# Shaping a minibinder for a fish C-type lectin domain

The target is a C-type lectin domain-containing protein from the fish order Cyprinodontiformes, and the sequence may represent just one domain. Its site combines a helix with neighboring loops and strands, offering hydrophobic side chains, exposed backbone and charged edges.

Target sequence: MAAGLSASGNQTECQQDDNNRLSSLIEERDQLNANLTAITQELMKLRESTCPTGWIMPGVSCYYFSNEAGSWDEGRRDCIRRGADLLVMNNAEEKTFLAALIKQEAWIGLNDKETEGSWKWVDGTSPEFKNWLGSQPDNGGTSGRWGEEDCVHVTKDGKASWNDLSCDAAKHWICEKVLKLAV

Starting binder, 73 residues: DERFEEKQRFFIRAAPALERSVAGPYANLTPDDVFELLKRFHPTNSSTPFTDAELRELAPAMLAYLRFVERRQ

A model of the two together, with the target as the first chain:
Amino acid sequence: MAAGLSASGNQTECQQDDNNRLSSLIEERDQLNANLTAITQELMKLRESTCPTGWIMPGVSCYYFSNEAGSWDEGRRDCIRRGADLLVMNNAEEKTFLAALIKQEAWIGLNDKETEGSWKWVDGTSPEFKNWLGSQPDNGGTSGRWGEEDCVHVTKDGKASWNDLSCDAAKHWICEKVLKLAV
Amino acid sequence: DERFEEKQRFFIRAAPALERSVAGPYANLTPDDVFELLKRFHPTNSSTPFTDAELRELAPAMLAYLRFVERRQ
């Protein structure tokens, strides 16, 4: 469809060509910005579905083995700072593969700090799967020093066996983060 | 121990490769099946390749890894 033009609009026609080109460039810029926004949102979703650099990612779980040692509370604060918490060991498969990766004795999320003898994971659950070293924890332990050993670490025995120890002792620690599924 | 760290790095590299290469369910795999798979993935151009004994030692842990991944899905 063609529109008739008046000869009195020569400057207007040149300005219309510049305005059409500007409009085209603006539309292109706006489309690129929208695409960039969409890609950025997809990258953020992907980042929340992958482990941080240097973590081990079996499936939807991420594991971090600390390079430093400290108290149980120091280890827990470090895990929380990293967006995780201390390891919760739920089953034999988790224990078995982690045992192959444990280089240093390490704190995990099992403790009886709230109520002596009532072991709880940091997520508030009670252990159903148990992996105590020997007869640990027994009824008050050797010399009856129950209550002094309120925190649990894994050993380097090739089985990741649990040993209760004073929460102030220096051990490495293992953090675990369960990734959110993208839905 | 430097050899332990080599095994750990190999495990971490091989685990996702096995996930991609072996469709589940993993309940029917045996440690011997996993040992044979690990032999295919270990570096052949290394000056100190892993021995069969070392790979057999890793196989139960790798099978547990695969089963753990399967349970979490």

The starting binder rests helix 1 against target I56 and A100 to K103, and helix 3 against target P58 to V60 and N91 to F97. Every structure and binding verdict here comes from computation, with nothing measured. Each mutant adds one change to the best design so far and is compared with it.

## Helix 1 and the target backbone

Problem: Is the K7→R mutant predicted to strengthen or weaken binding?

Solution: It is predicted to strengthen it. Binder K7 has no lasting contact with the target, whereas R7 hydrogen-bonds to the backbone of target A100. Arginine's longer reach and extra donor groups probably bring that backbone within range. The change is kept.

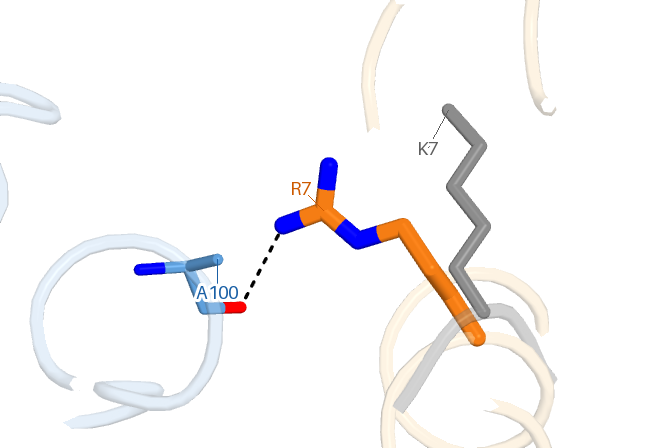
K7→R beside target A100, with the old side chain gray, the new one orange and target residues blue. The close-ups each come from a single predicted structure, whose polar contacts are dashed; some don't hold up in repeat predictions, and the text doesn't count them.

Problem: How does E19→R look for binding?

Solution: Promising: predicted binding improves, and R19 is kept. Binder E19 only grazes target G59, and R19 grazes both P58 and G59. Meanwhile, binder Y65 moves its hydrogen bond from the backbone of target M57 to that of P58, while binder F68 and V69 lose their packing on P58 and G59, respectively. Arginine may suit this loop's carbonyls better than glutamate, though these mixed shifts leave the cause uncertain.

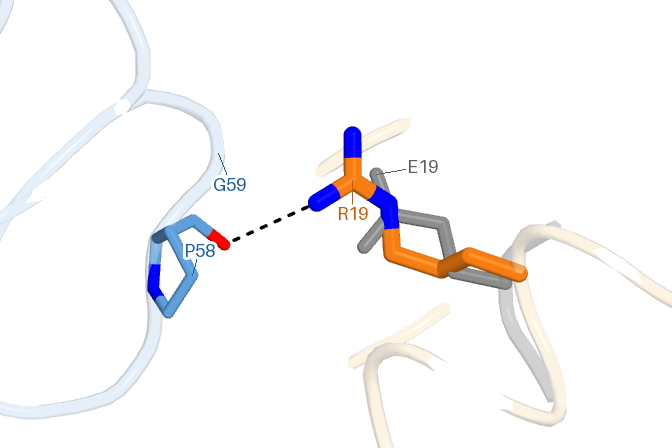
E19→R near target P58 and G59.

Problem: Does the F4→Y mutant gain or lose affinity relative to the best design so far?

Solution: It loses a great deal of predicted affinity. Binder F4 lies against target L101, I102 and K103. Tyrosine adds a hydrogen bond to the I102 backbone but gives up L101. The hydroxyl seems to shift the ring out of a favorable seat, so F4 stays.

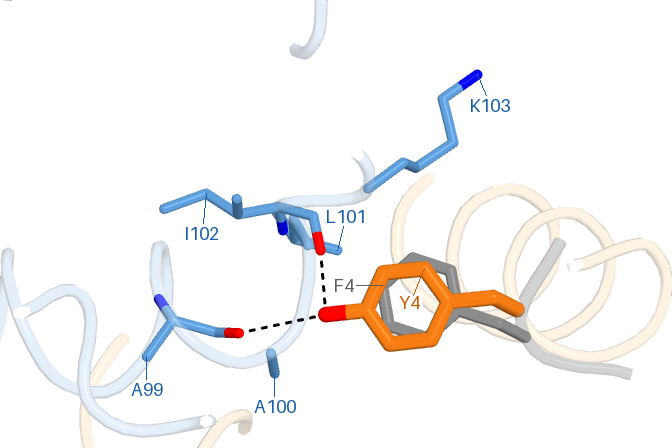
F4→Y with target A99 to K103.

## The target's helix and flanking loops

Problem: Would the A61→W mutant outcompete the best design so far for the target?

Solution: No, it is predicted to lose badly, and is discarded. Binder A61, in helix 3, lightly touches target T96, F97 and A100. With tryptophan, no reliable binding arrangement emerges. The large indole probably cannot fit where the helices approach so closely.

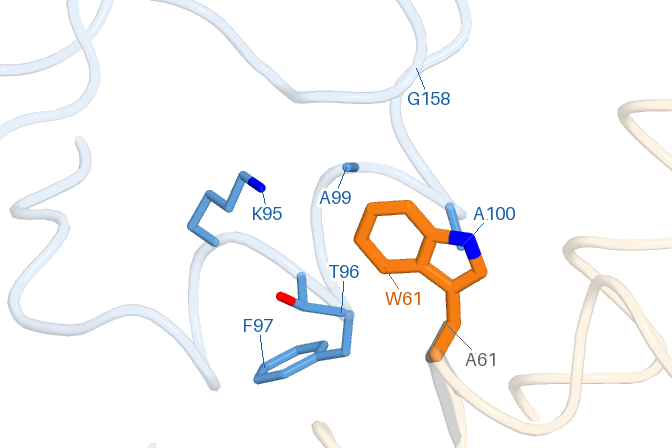
A61→W laid onto the earlier design's pose, with target residues including T96, F97 and A100.

Problem: Should E5→K make predicted binding stronger or weaker?

Solution: Weaker, so E5 stays. This helix 1 glutamate packs against target K103 and forms a salt bridge with it. Lysine instead places a positive charge near K103, and trading attraction for repulsion likely explains the loss.

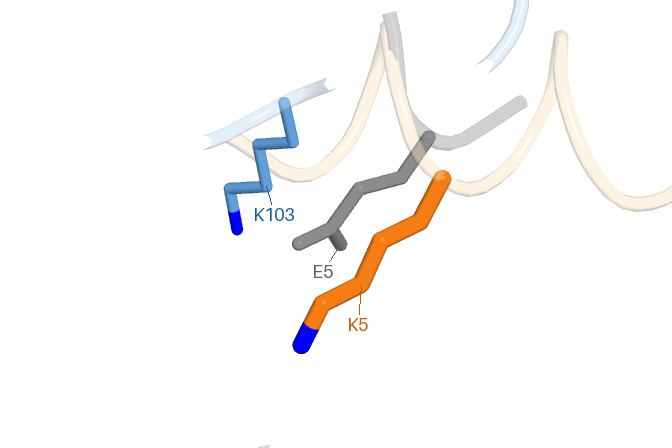
E5→K next to target K103.

Problem: What is the binding outlook for F68→V?

Solution: Very poor: predicted binding deteriorates sharply. From helix 3, binder F68 spans target V60, N91, E94 and F97. Valine retains E94 and F97 and picks up E93, but loses V60 and N91. Binder R72 gains a hydrogen bond to target S61 and a salt bridge with E94, which apparently cannot make up for the missing ring. F68 is retained.

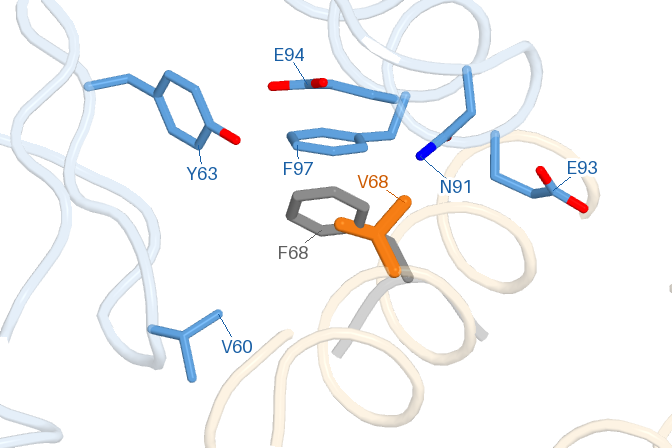
F68→V among target V60, Y63, N91, E93, E94 and F97.

Problem: Is affinity gained or lost with F4→M?

Solution: Predicted affinity falls steeply, and the mutant is dropped. Where binder F4 packs on target L101 to K103, methionine merely brushes A100 and I102. Binder Q8 gains packing on target K103, but binder E5 loses its salt bridge there. Together with the tyrosine result, this suggests the spot prefers a flat, wholly nonpolar ring.

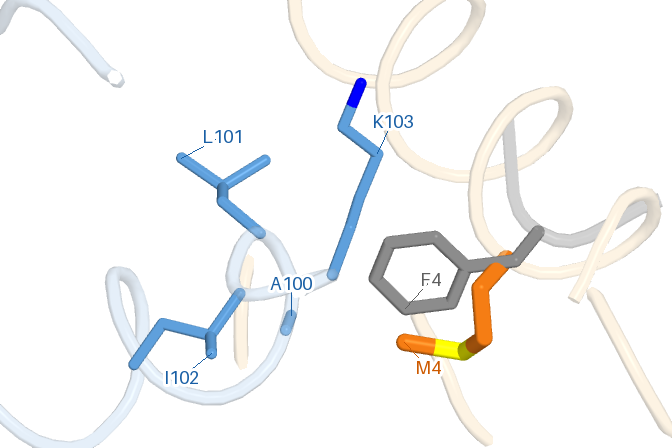
F4→M with target A100 to K103.

Problem: In a contest for the target, would A64→L beat the best design so far?

Solution: No, it is expected to fall far behind. Binder A64 nestles against target E93 and T96, and the leucine mutant cannot be placed on the target with confidence. As at position 61, helix 3 seems to have little room for extra bulk. A64 stays.

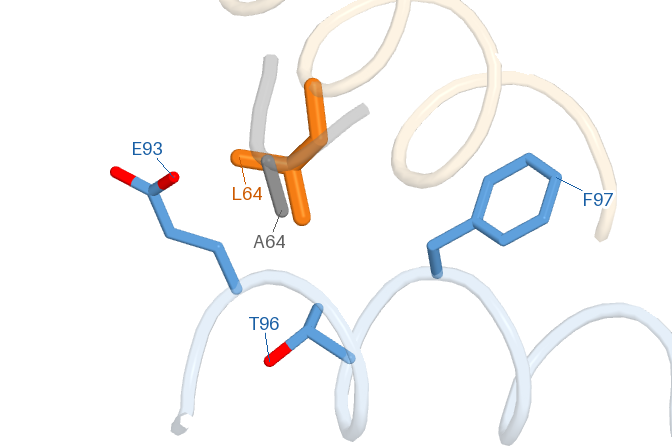
A64→L facing target E93, T96 and F97.

Problem: Is A15→F predicted to tighten or loosen binding?

Solution: It is predicted to loosen it greatly, and is set aside. Binder A15, in helix 1, just reaches target M57. Phenylalanine leaves the complex without a dependable modelled arrangement, suggesting that this light contact marks a narrow gap with no space for a ring.

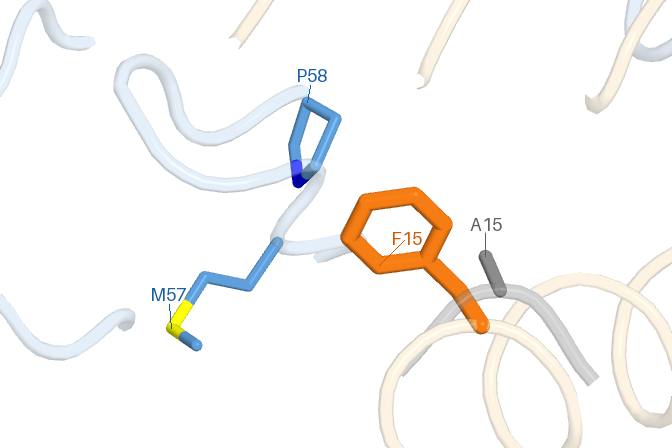
A15→F near target M57 and P58.

## Along helix 1

Problem: How does binding look with Q8→R?

Solution: Encouraging: predicted binding improves, and R8 joins the best design so far. Like binder Q8, arginine packs on target L101 and hydrogen-bonds to its backbone. It also packs on target K103, and binder I12 gains contact with L101. The added packing appears to outweigh having a positive charge close to K103.

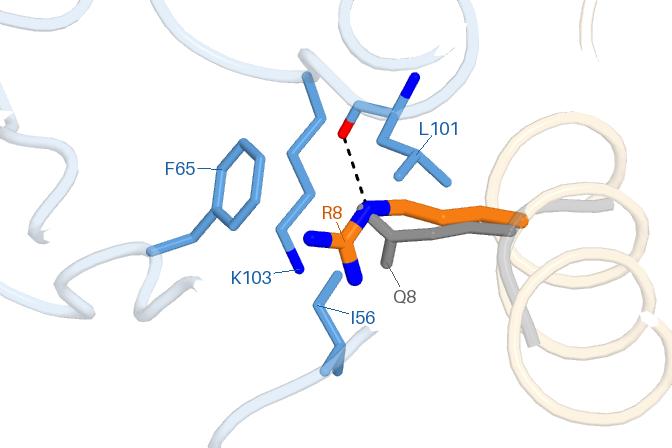
Q8→R among target I56, F65, L101 and K103.

Problem: With R8 now present, does F4→M gain or lose affinity?

Solution: It loses predicted affinity, though less severely than before. Binder F4 here packs on target I102 and K103, while methionine holds no steady contact. The flexible chain again seems a poor substitute for the ring, so F4 remains.

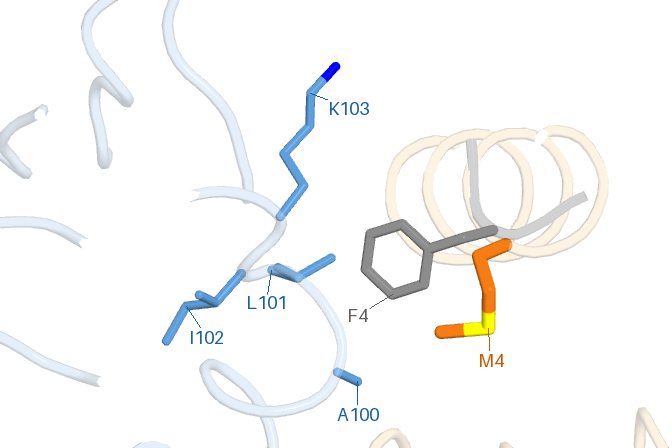
F4→M in the R8 design, with target A100 to K103.

Problem: Would R13→E outcompete the best design so far?

Solution: Plausibly not; they are predicted to be evenly matched. Neither side chain at binder position 13 stays in touch with the target, which is probably why reversing the charge matters so little. The change is not adopted.

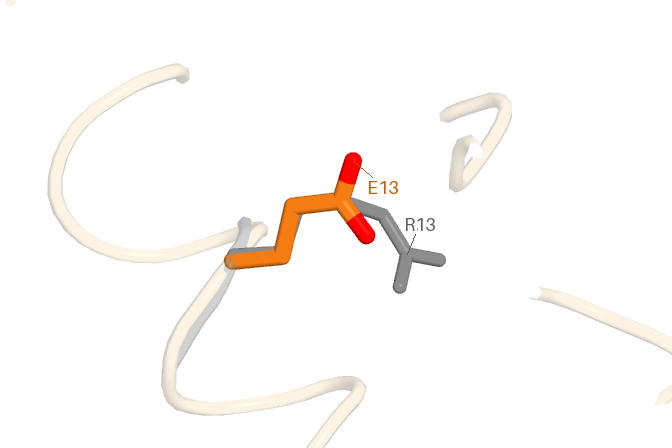
R13→E, with no target residue close enough to be drawn.

Problem: Does R19→T strengthen or weaken predicted binding?

Solution: It weakens it, so R19 stays. In the best design so far, binder R19 hydrogen-bonds to the backbone of target P58, whereas threonine makes no lasting contact. Binder F11 and A15 also lose target M57, and binder I12 loses L101. Helix 3 gains contacts through Y65 and R71, apparently too little to compensate. The long arginine may help hold helix 1 against the loop.

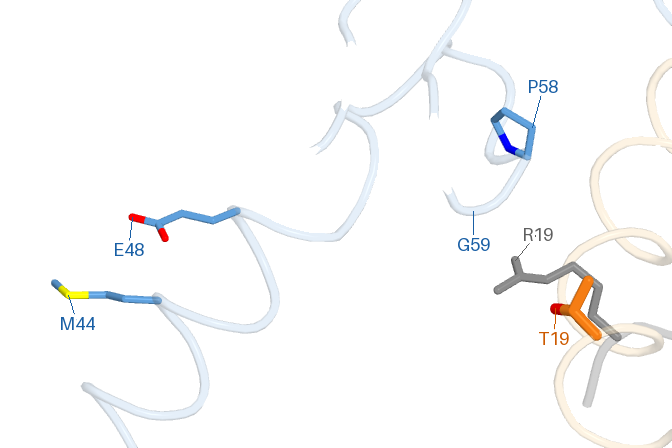
R19→T with target M44, E48, P58 and G59.

## Around target E93 and the M57 loop

Problem: What are the binding prospects for R71→Y?

Solution: Poor: predicted binding declines, and the change is dropped. Binder R71, late in helix 3, forms a salt bridge with target E93. Tyrosine only skims target N91, and the lost charge pairing is the likely cost.

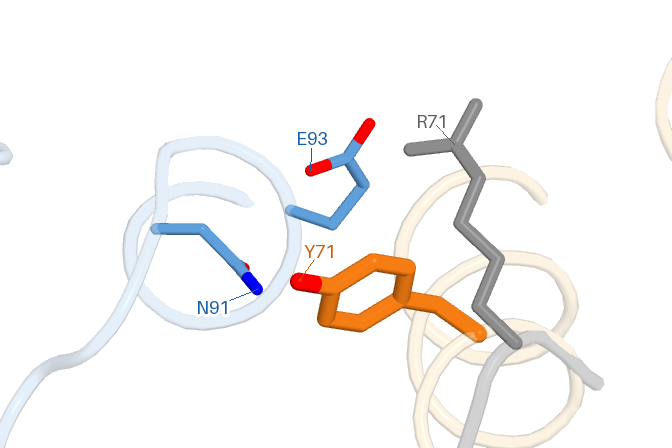
R71→Y near target N91 and E93.

Problem: Does the R67→F mutant gain or lose affinity?

Solution: It loses much of its predicted affinity, so R67 stays. Both side chains at this helix 3 position only brush target E93, although binder I12 loses its packing on target L101 in the mutant. These contacts do not account for so large a drop. A positive charge may simply suit the acidic surroundings better.

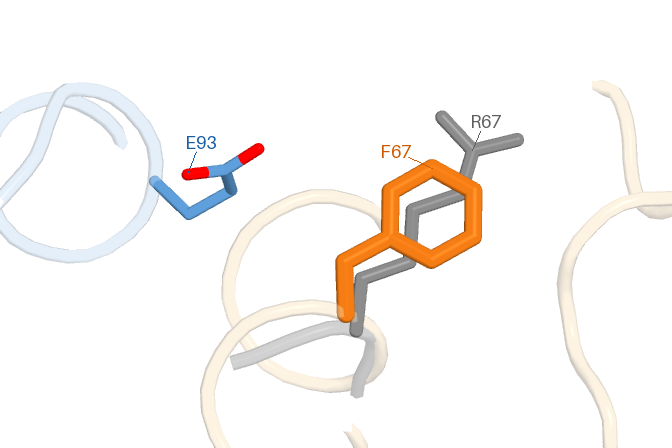
R67→F beside target E93.

Problem: Could A15→I outcompete the best design so far?

Solution: No, it is predicted to lose by a wide margin. Binder A15 now packs on target M57, but isoleucine does not. Binder F11 and Y65 also lose M57, and binder I12 loses target L101. The mutant gains a hydrogen bond from binder R7 to the target A100 backbone, plus packing of binder R8 on target I56 and F65. As with phenylalanine, added bulk probably disturbs the close fit around M57. A15 stays.

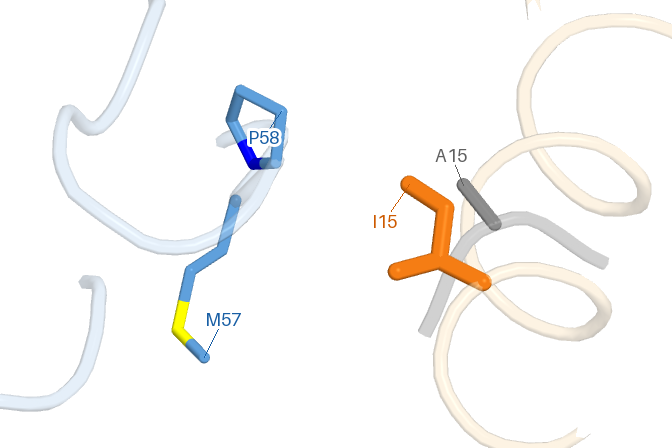
A15→I near target M57 and P58.

Problem: Is R20→E predicted to strengthen or weaken binding?

Solution: Neither; predicted binding stays about the same, and R20 is retained. Binder R20 has no persistent target contact, and glutamate only grazes target S49. This helix 1 position seems too peripheral for its charge to matter much.

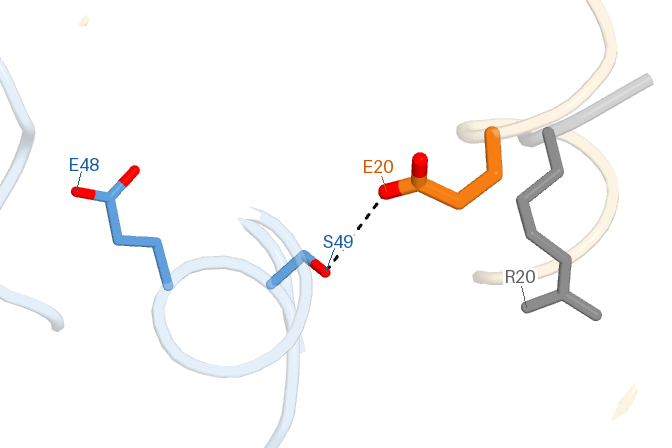
R20→E near target E48 and S49.

## What the target favors

The best design overall carries K7→R, E19→R and Q8→R. It is predicted to bind far better than the starting binder, with a confidently modelled interface.

Final binder: DERFEERRRFFIRAAPALRRSVAGPYANLTPDDVFELLKRFHPTNSSTPFTDAELRELAPAMLAYLRFVERRQ

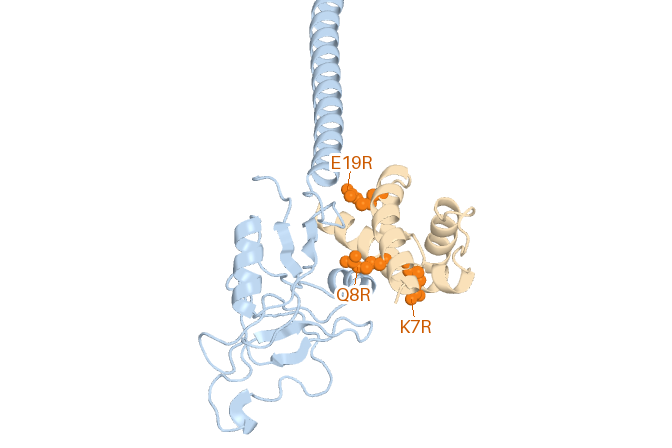
The final complex, with the target pale blue, the binder pale orange and the side chains that differ from the start as orange spheres.

The predictions favor phenylalanine at binder position 4, against target I102 and K103, and at 68, across target V60, N91, E94 and F97. Binder F11, I12 and Y65 cover the hydrophobic surface of target I56, M57, F97 and L101, although no mutant tests them directly.

Arginine is favored at binder positions 8 and 19, where it reaches the backbone of target L101 and P58. It also helps predicted binding at 7, though its bond to target A100 is not steady in the final model. Binder E5 and R71 supply opposite charges for target K103 and E93, and R67 is worth keeping for less clear reasons. Binder positions 13 and 20 tolerate charge reversal.

The predictions argue against enlarging the binder's alanines at 15, 61 and 64, replacing F4 or shrinking F68, shortening R19, or giving up either salt bridge.